# Designing an antibody Fv against a glyoxalase-like domain-containing protein

The target is a glyoxalase-like domain-containing protein from Bacteroidota.

Target sequence: MSIPFEAGINIAIKIPKSKYEKTVAFHRDILKLAVEEKKIDNATVSRTHEVKFGNNIIWLDCVDNYTHSETWLQLTVPNVEEATQYLQLNGVEACDEIEELPENMHWITDSAGTVFNVQQTPS

Starting Fv, with VH and VL each numbered sequentially: VH: EVQLVQSGAEVKKPGESLKISCKGSGYTSTTGYIGWVRQMPGKGLEWMGDIKPDEGRTYYSEKFKVQVTISADKSISTAYLQWSSLKASDTAMYYCARDGGTYGLPLAYWGQGTLVTVSS VL: DIVMTQTPLSLSVTPGQPASISCRSSQSLPDRYVYSALHWYLQKPGQSPQLLIYEASKRAEGVPDRFSGSGSGTDFTLKISRVEAEDVGVYYCMQSNSEYDTFGQGTKVEIK

Predicted structure:
């Protein structure tokens, strides 16, 4: 069974707390991108900024206990449960413990440790 | 059960200061926002601003940011809305409201409102 | 700031008939974990506002299934399939996409 994975528009950059303000300033003040702080209620992400980036949205996330930044990507699928079963059959397990998520979404990683959100495509 | 209990109605004169409160209970997350919403007599809802009590970070509507101060005391789960000098135009109902947990339930829980009347 | 515009501002409905309220935002309301940061509230006479619909289409707990929300981008709709006497009040849309929340002007729903 073929699952039509498509790219989502959201890109998250996990930024250590100690580097957060300078990184936001880089995007806002040096690159002069459209940067806006957004509210977030999450156990591990204390602040976030939305950066408009062509057809994509970059989220600059403030996280504790990281030493370097990480870039996390997003996939959309018509049915998350079916996609999850397909991924499990291919040896890919959800790793939702890395960051709290709303229901009906998952984190997965590739062999290199790149994180992807798996979210249902809007109908 | 989440509850937000606001301080009682106030009758004030122009130029007086005022601090009203919103005490929350029944929730386990300290990372959410507590907001303040004004409703002038016979008018709609206006978001004034909010605070994230665990960090003390505040956000204000441009209309209200020089008129009021929002603060919190996280040790007693209480948020405050404060005026240094009231005007007659501040006569309104003031609601506090809280997000309903992680993701997706913005302003899910509301206080009962505090009626503030400012008249000479 | 994101401006929210509701239409109509007032609505008189015969009991048992459907009602529809439109909300338009001045810019698109995406969010990374939800489809739309657009929410609906009802303020019944003499009461505090209460959440009805969140994320454009999700009913809050305890909200009857005669209430439904739809829309995306900039155009959103609240529908009541069969208006009852207890549905009287003012309905507000609200966006939470930016750090500054914004309400629409409100739509007063009355029974005629």
């Amino acid at each position: 069974m073929s699952i039509p994975f498509e790219a989502g528009i959201n890109i998250a950059i996990k930024i250590p707390k100690s580097k957060y303000e300078k990184t936001v300033a880089f995007h806002r003040d040096i690159l002069k991108l459209a940067v806006e702080e957004k509210k977030i209620d999450n156990a591990t992400v204390s602040r976030t900024h939305e950066v408009k980036f062509g057809n994509n949205i970059i989220w600059l996330d403030c996280v504790d206990n990281y030493t370097h930044s990480e870039t996390w990507l997003q996939l959309t699928v018509p049915n998350v449960e079916e996609a999850t079963q397909y991924l499990q059959l291919n040896g890919v397990e959800a790793c939702d413990e890395i960051e709290e998520l709303p229901e009906n979404m998952h984190w997965i990683t590739d062999s290199a440790g790149t994180v992807f959100n798996v979210q249902q495509t809007p109908s | 059960e989440v509850q937000l209990v606001q301080s009682g109605a106030e009758v004030k004169k122009p130029g007086e200061s005022l601090k009203i409160s919103c005490k929350g209970s029944g929730y386990t997350s300290t990372t959410g926002y507590i907001g303040w919403v004004r409703q002038m007599p016979g008018k709609g809802l206006e978001w004034m601003g909010d605070i994230k009590p665990d960090e003390g970070r505040t956000y204000y509507s441009e209309k209200f940011k020089v008129q009021v101060t929002i603060s919190a005391d996280k040790s007693i789960s209480t948020a405050y809305l404060q005026w240094s000098s009231l005007k007659a135009s501040d006569t309104a109902m003031y609601y506090c409201a809280r997000d309903g947990g992680t993701y997706g339930l913005p302003l899910a829980y509301w206080g009962q409102g505090t009626l503030v009347t400012v008249s000479s | 700031d994101i401006v929210m515009t509701q239409t109509p501002l007032s609505l008189s409905v015969t009991p048992g008939q459907p009602a529809s309220i439109s909300c338009r935002s001045s810019q698109s309301l995406p969010d990374r974990y939800v489809y739309s940061a657009l929410h609906w509230y009802l303020q019944k006479p003499g009461q505090s506002p209460q959440l009805l619909i969140y994320e454009a289409s999700k009913r809050a707990e305890g909200v009857p299934d005669r209430f439904s929300g739809s829309g995306s981008g900039t155009d959103f709709t609240l529908k009541i399939s069969r208006v009852e006497a207890e549905d009287v009040g003012v309905y507000y849309c609200m966006q939470s996409n930016s750090e500054y929340d914004t309400f629409g002007q409100g739509t007063k729903v009355e029974i005629k």

All structures and outcomes here are computed rather than measured, so real binding may differ.

## The loops facing the target

How does VH R57K with VL R32T/Y35F alter recognition, given that VH R57 and VL R32 form salt bridges with target E37 and D61, and VL Y35 hydrogen-bonds to target Q120's backbone? Predicted recognition worsens. No reliable pose emerges. Threonine cannot form a salt bridge and phenylalanine lacks a hydroxyl, so either loss could contribute.

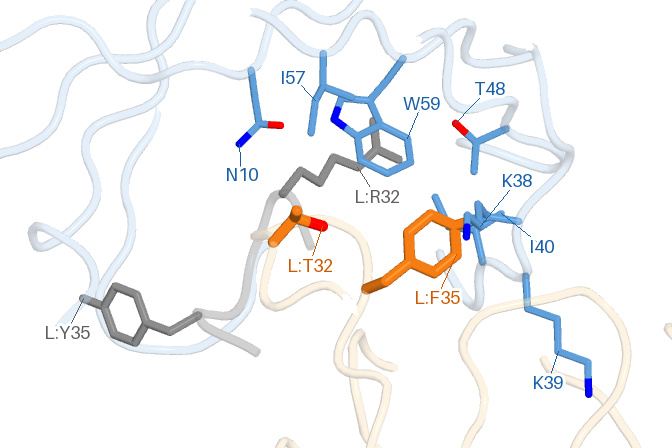
VL R32T/Y35F, with old side chains gray, new ones orange, and target residues including N10 and W59 blue. These views use one predicted model apiece and draw its polar contacts as dashes; the text follows the consensus of the predictions, so the two can differ.

Could VH T102A with VL E99V boost binding, when the threonine hydrogen-bonds to target E100 and the glutamate skims target E36, E37 and K39? Yes, binding is predicted to improve, and this mutant becomes the current lead. VH A102 makes only faint contact, while VL V99 rests against target E37 and K38. Removing a negative charge near two glutamates plausibly helps, although neither mutation is tested alone.

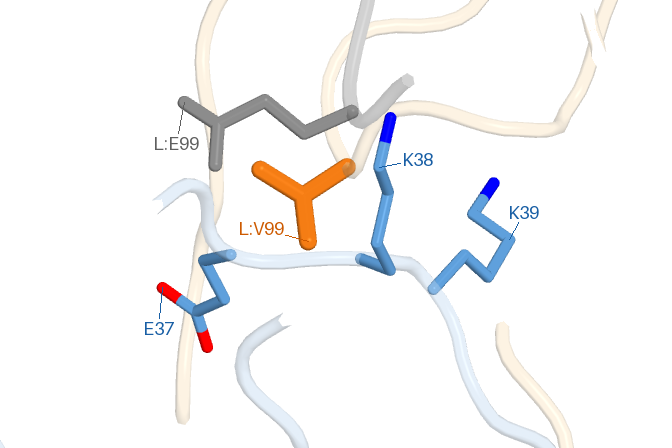
VL E99V beside target E37, K38 and K39.

Is VL Y33F, at a ring lying against target L101, P102 and M105, an improvement over the current lead? No, it is predicted to be on par and is not kept. Phenylalanine touches the same nonpolar patch, suggesting that the hydroxyl adds little.

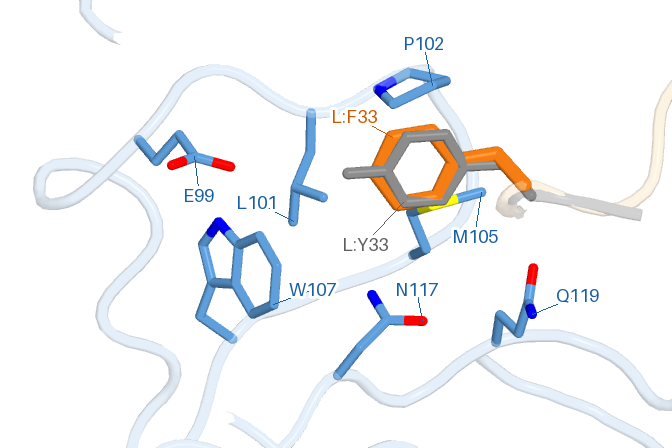
VL Y33F beside target L101, P102 and M105.

Can you order VH Y103N with VL V99D without risking binding? The tyrosine hydrogen-bonds to target D41 and N42 and covers target E100 through P102, while the valine meets target E37 and K38. No, predicted binding drops sharply, and the pose becomes uncertain. Asparagine offers little nonpolar surface, and aspartate returns a negative charge beside target E37, so both are suspects.

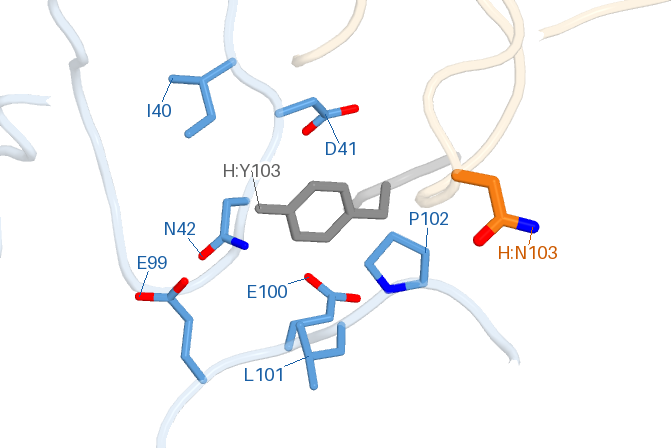
VH Y103N beside target N42, E100, L101 and P102.

Would VL R32N/N97F make the binder better or worse? The arginine pairs with target D61 and leans on target N10 and W59, and the asparagine touches target K38. Much worse, the prediction says, with no dependable pose. Losing the salt bridge or crowding target K38 with a ring could be responsible.

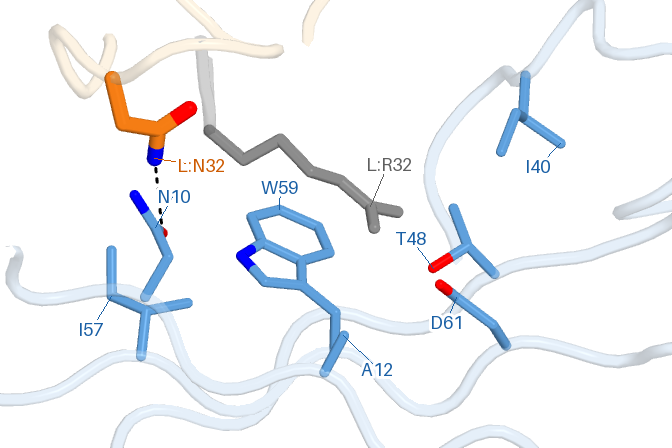
VL R32N beside target N10, W59 and D61.

## Around target P102 and W59

What happens to recognition with VH Y33V and VL Y33L/S98G? VL Y33 covers target L101, P102 and M105, whereas VH Y33 and VL S98 only graze the region around target K39. Recognition is expected to worsen. The binder cannot be placed with confidence, perhaps because two broad rings give way to smaller side chains.

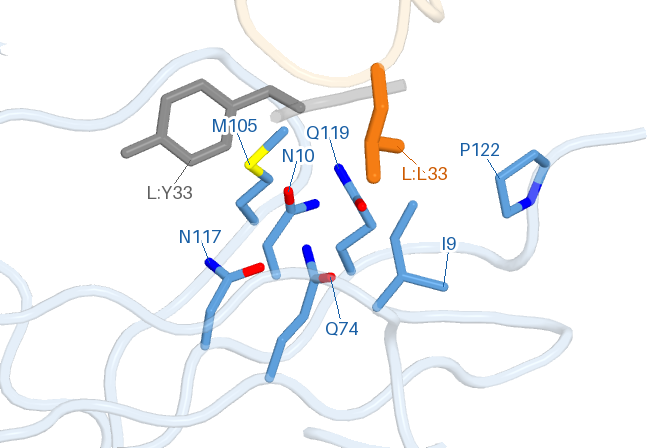
VL Y33L with target M105, N117 and Q119.

Could VH Y103M with VL R32N strengthen binding, replacing the ring beside target N42 and the partner of target D61? No, predicted binding stays level, and the current lead stands. The pose shifts: VH M103 has no lasting contact and VL N32 just brushes target W59, but VH Y33 and VH E55 gain hydrogen bonds to target I40 and S46. These may compensate, so neither replaced residue appears indispensable.

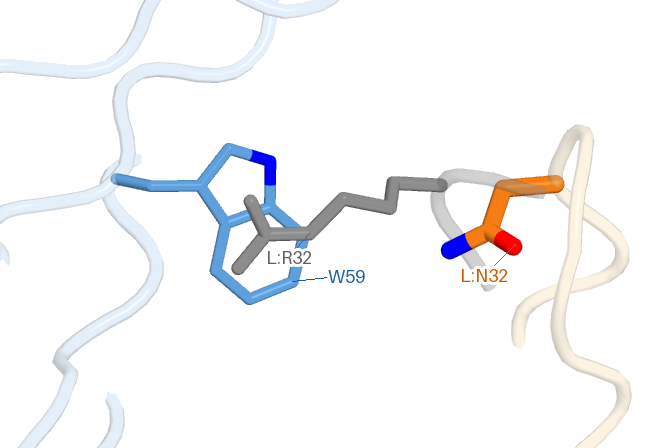
VL R32N near target W59, with the old binder laid onto the new pose.

Does VH T31M with VL Y33A/V99N improve on the current lead? The threonine hydrogen-bonds to target D41, the tyrosine covers the patch around target P102, and the valine meets target E37 and K38. No, it is a predicted step backward. Without a trustworthy pose, the lost hydrogen bond and the reduced nonpolar surface both remain possible causes.

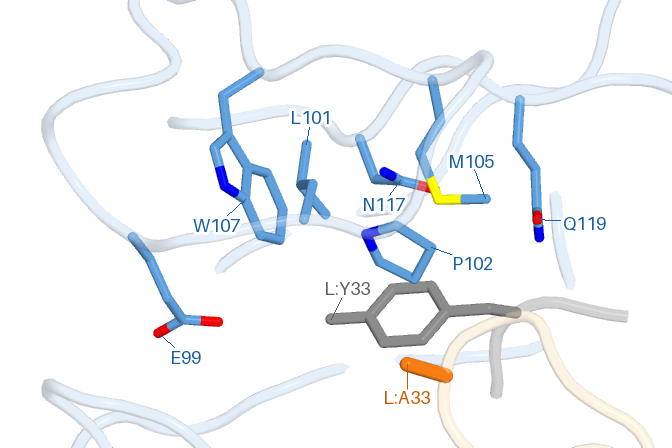
VL Y33A laid onto the earlier design's pose, beside target L101, P102 and M105.

Is VH Y103L with VL Y35H safe to order, when the first tyrosine engages target D41, N42 and E100 through P102, and the second has no stable contact? Yes, binding is expected to hold steady, though the current lead stays. VH L103 loses the hydrogen bond to target N42 but keeps the backbone bond to target D41 and still covers target E100 through P102. VL H35 skims target P102. Nonpolar bulk seems sufficient at VH 103.

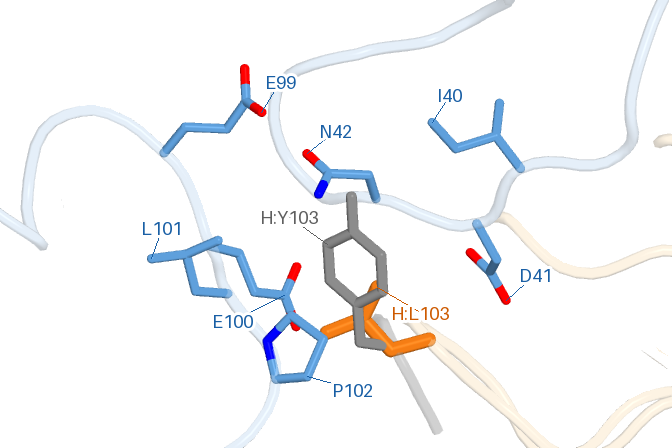
VH Y103L beside target D41, E100, L101 and P102.

Would VL R32T/S96Y/N97Y help or hurt, given that the arginine pairs with target D61, the serine grazes target K39 and the asparagine touches target K38? It hurts predicted binding, and no convincing pose is found. Two adjacent tyrosines may be too bulky here, but their effect cannot be separated from losing the arginine.

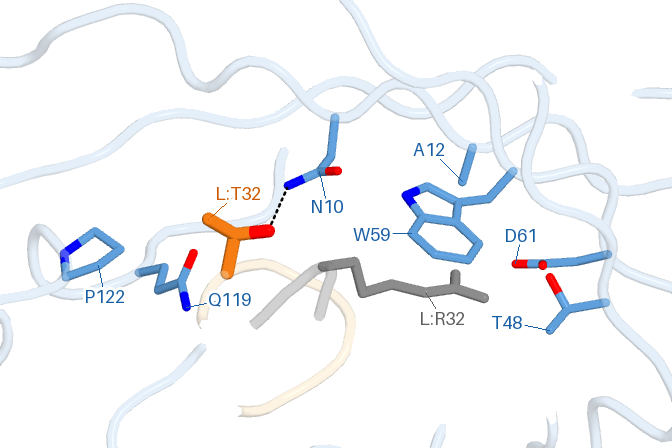
VL R32T with target N10, W59 and D61.

## Target K39 and the edges of the interface

How does VL D31M, at an aspartate with no consistent target contact, alter recognition? Predicted recognition improves greatly, making this the current lead. The methionine only brushes target K39, but VH Y33 gains a hydrogen bond to target I40's backbone and VH L105 settles against target K39 and D41. Some contact with target E100 and Q119 is lost. Removing the charge may let the loops seat differently, since methionine's own contacts do not explain the gain.

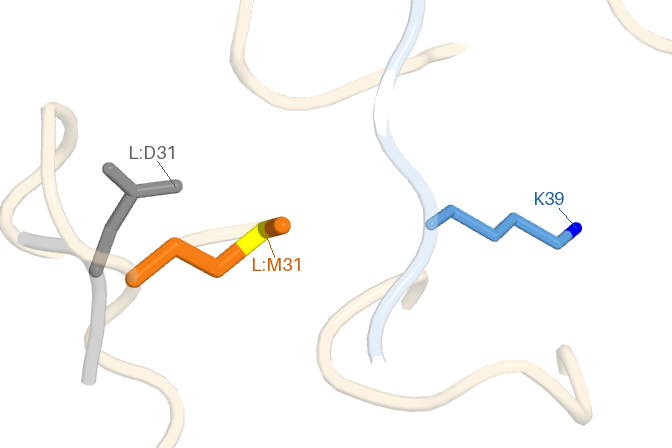
VL D31M near target K39.

Could VH D54S with VL Y33F/Y35D boost binding? The aspartate has no steady partner, VL Y33 covers the nonpolar patch, and VL Y35 now touches target P122 and hydrogen-bonds to target Q120's backbone. Yes, modelled binding improves, and all three mutations enter the current lead. VH S54 stays free, VL F33 keeps the patch, VL D35 grazes target P122, and VH K52 gains a hydrogen bond to target I40's backbone. VL Y33F alone is neutral in an earlier lead, which points tentatively to the other mutations or the combination.

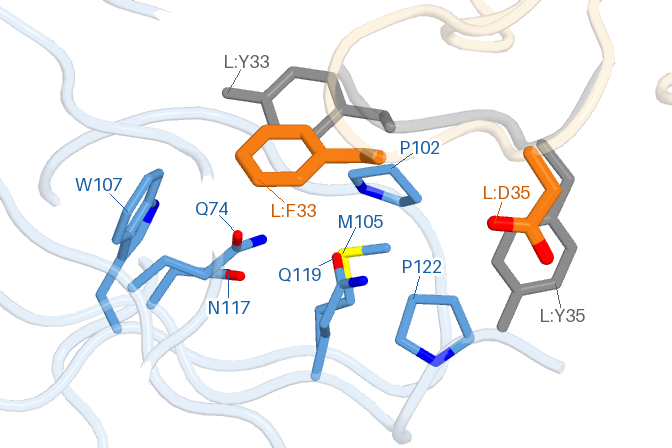
VL Y33F/Y35D beside target P102, M105 and P122.

Is VH D99E with VL D35Q/S98N an improvement? VH D99 sits against the similarly charged target D41, while VL D35 skims target P122 and VL S98 skims target E36, K38 and K39. No, it is computed to be on par and is set aside. VH E99 forms a salt bridge with target K39, VL N98 hydrogen-bonds to target E36, and VL Q35 remains peripheral. The cost of stripping water from these polar groups may offset the new bonds.

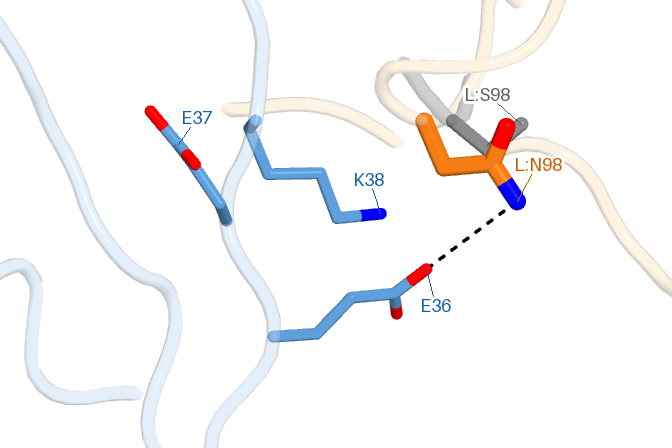
VL S98N beside target E36, E37 and K38.

Can you order VH L105W with VL R32I without worry, when the leucine rests on target K39 and the arginine engages target W59 and D61? No, predicted binding falls steeply. VH W105 spreads over target K39 through D41 and VL I32 touches target N10 and W59, but the salt bridge disappears, as does a hydrogen bond from VH Y103 to target E100's backbone. Added packing apparently cannot replace those polar contacts, though either mutation could be to blame.

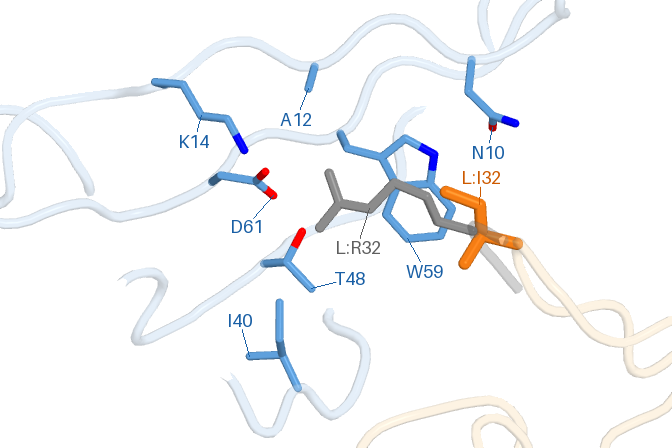
VL R32I beside target N10, W59 and D61.

Would VL V99Y, at a valine nestled against target E37, K38 and K39, be better or worse? Neither, according to the prediction, so valine stays. The tyrosine makes only glancing contacts, while VL S98 gains a hydrogen bond to target E36, possibly an even trade.

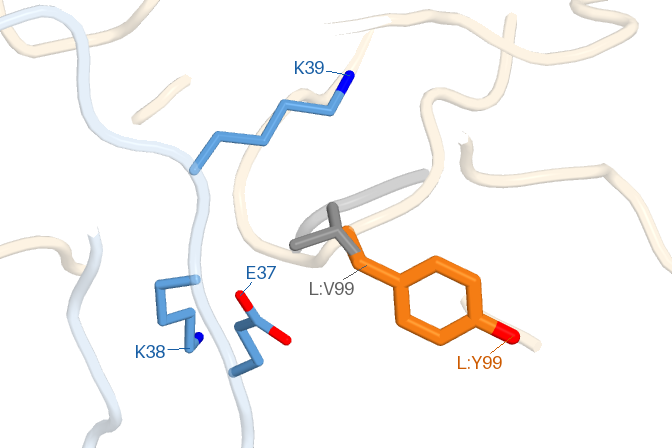
VL V99Y beside target E37, K38 and K39.

How does VH R57F with VL S98G change recognition? The arginine now pairs with target E21 but lies against the positive target R47, and the serine lightly touches target E36, K38 and K39. Predicted recognition improves, and the mutant becomes the current lead. VH F57 still rests on target R47, while VL G98 makes little contact. Packing without charge repulsion may outweigh the lost salt bridge, although glycine could also contribute.

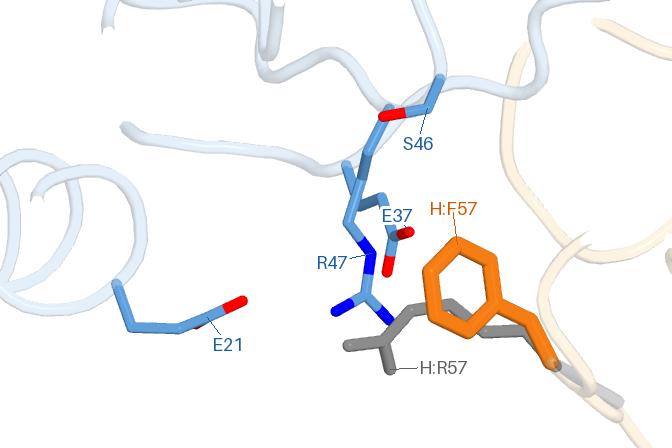
VH R57F with target E21, E37, S46 and R47.

## The whole interface

The best design carries VH D54S/R57F/T102A and VL D31M/Y33F/Y35D/S98G/E99V. It has a confidently modelled interface and is predicted to bind far better than the start.

Final sequence: VH: EVQLVQSGAEVKKPGESLKISCKGSGYTSTTGYIGWVRQMPGKGLEWMGDIKPSEGFTYYSEKFKVQVTISADKSISTAYLQWSSLKASDTAMYYCARDGGAYGLPLAYWGQGTLVTVSS VL: DIVMTQTPLSLSVTPGQPASISCRSSQSLPMRFVDSALHWYLQKPGQSPQLLIYEASKRAEGVPDRFSGSGSGTDFTLKISRVEAEDVGVYYCMQSNGVYDTFGQGTKVEIK

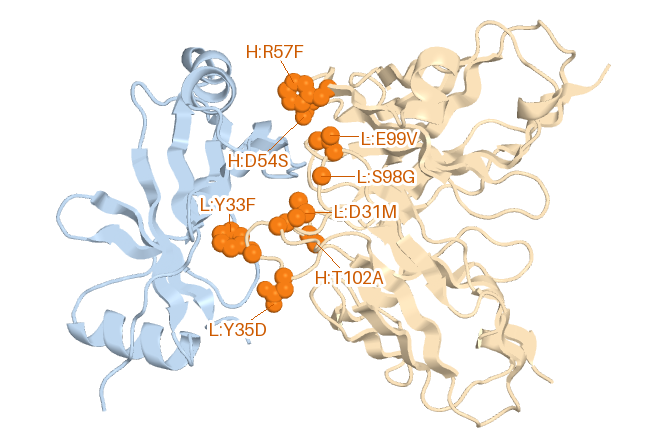
The final complex, with the target pale blue, the binder pale orange and side chains that differ from the start as orange spheres.

The predictions favor a binder that surrounds target E37 through D41. Acidic VH D50 and VL D101 pair with target K39, VH Y33 and VH L105 pack against it, and VH T31 and VH R98 engage target D41. Nearby, they favor methionine over aspartate at VL 31, the only gain traced to a single mutation, and valine or tyrosine at VL 99.

Elsewhere, the preferred designs have an aromatic ring at VL 33 for target L101, P102 and M105, a sizeable hydrophobic side chain at VH 103, and phenylalanine at VH 57 against target R47. Arginine at VL 32 suits target W59 and D61, and the only mutant to hold level without it adopts a shifted pose.

The predictions discourage acids at VL 99, nonaromatic residues at VL 33, rings at VL 97, asparagine at VH 103 and tryptophan at VH 105. Each of these cautions comes from combined mutations and remains tentative.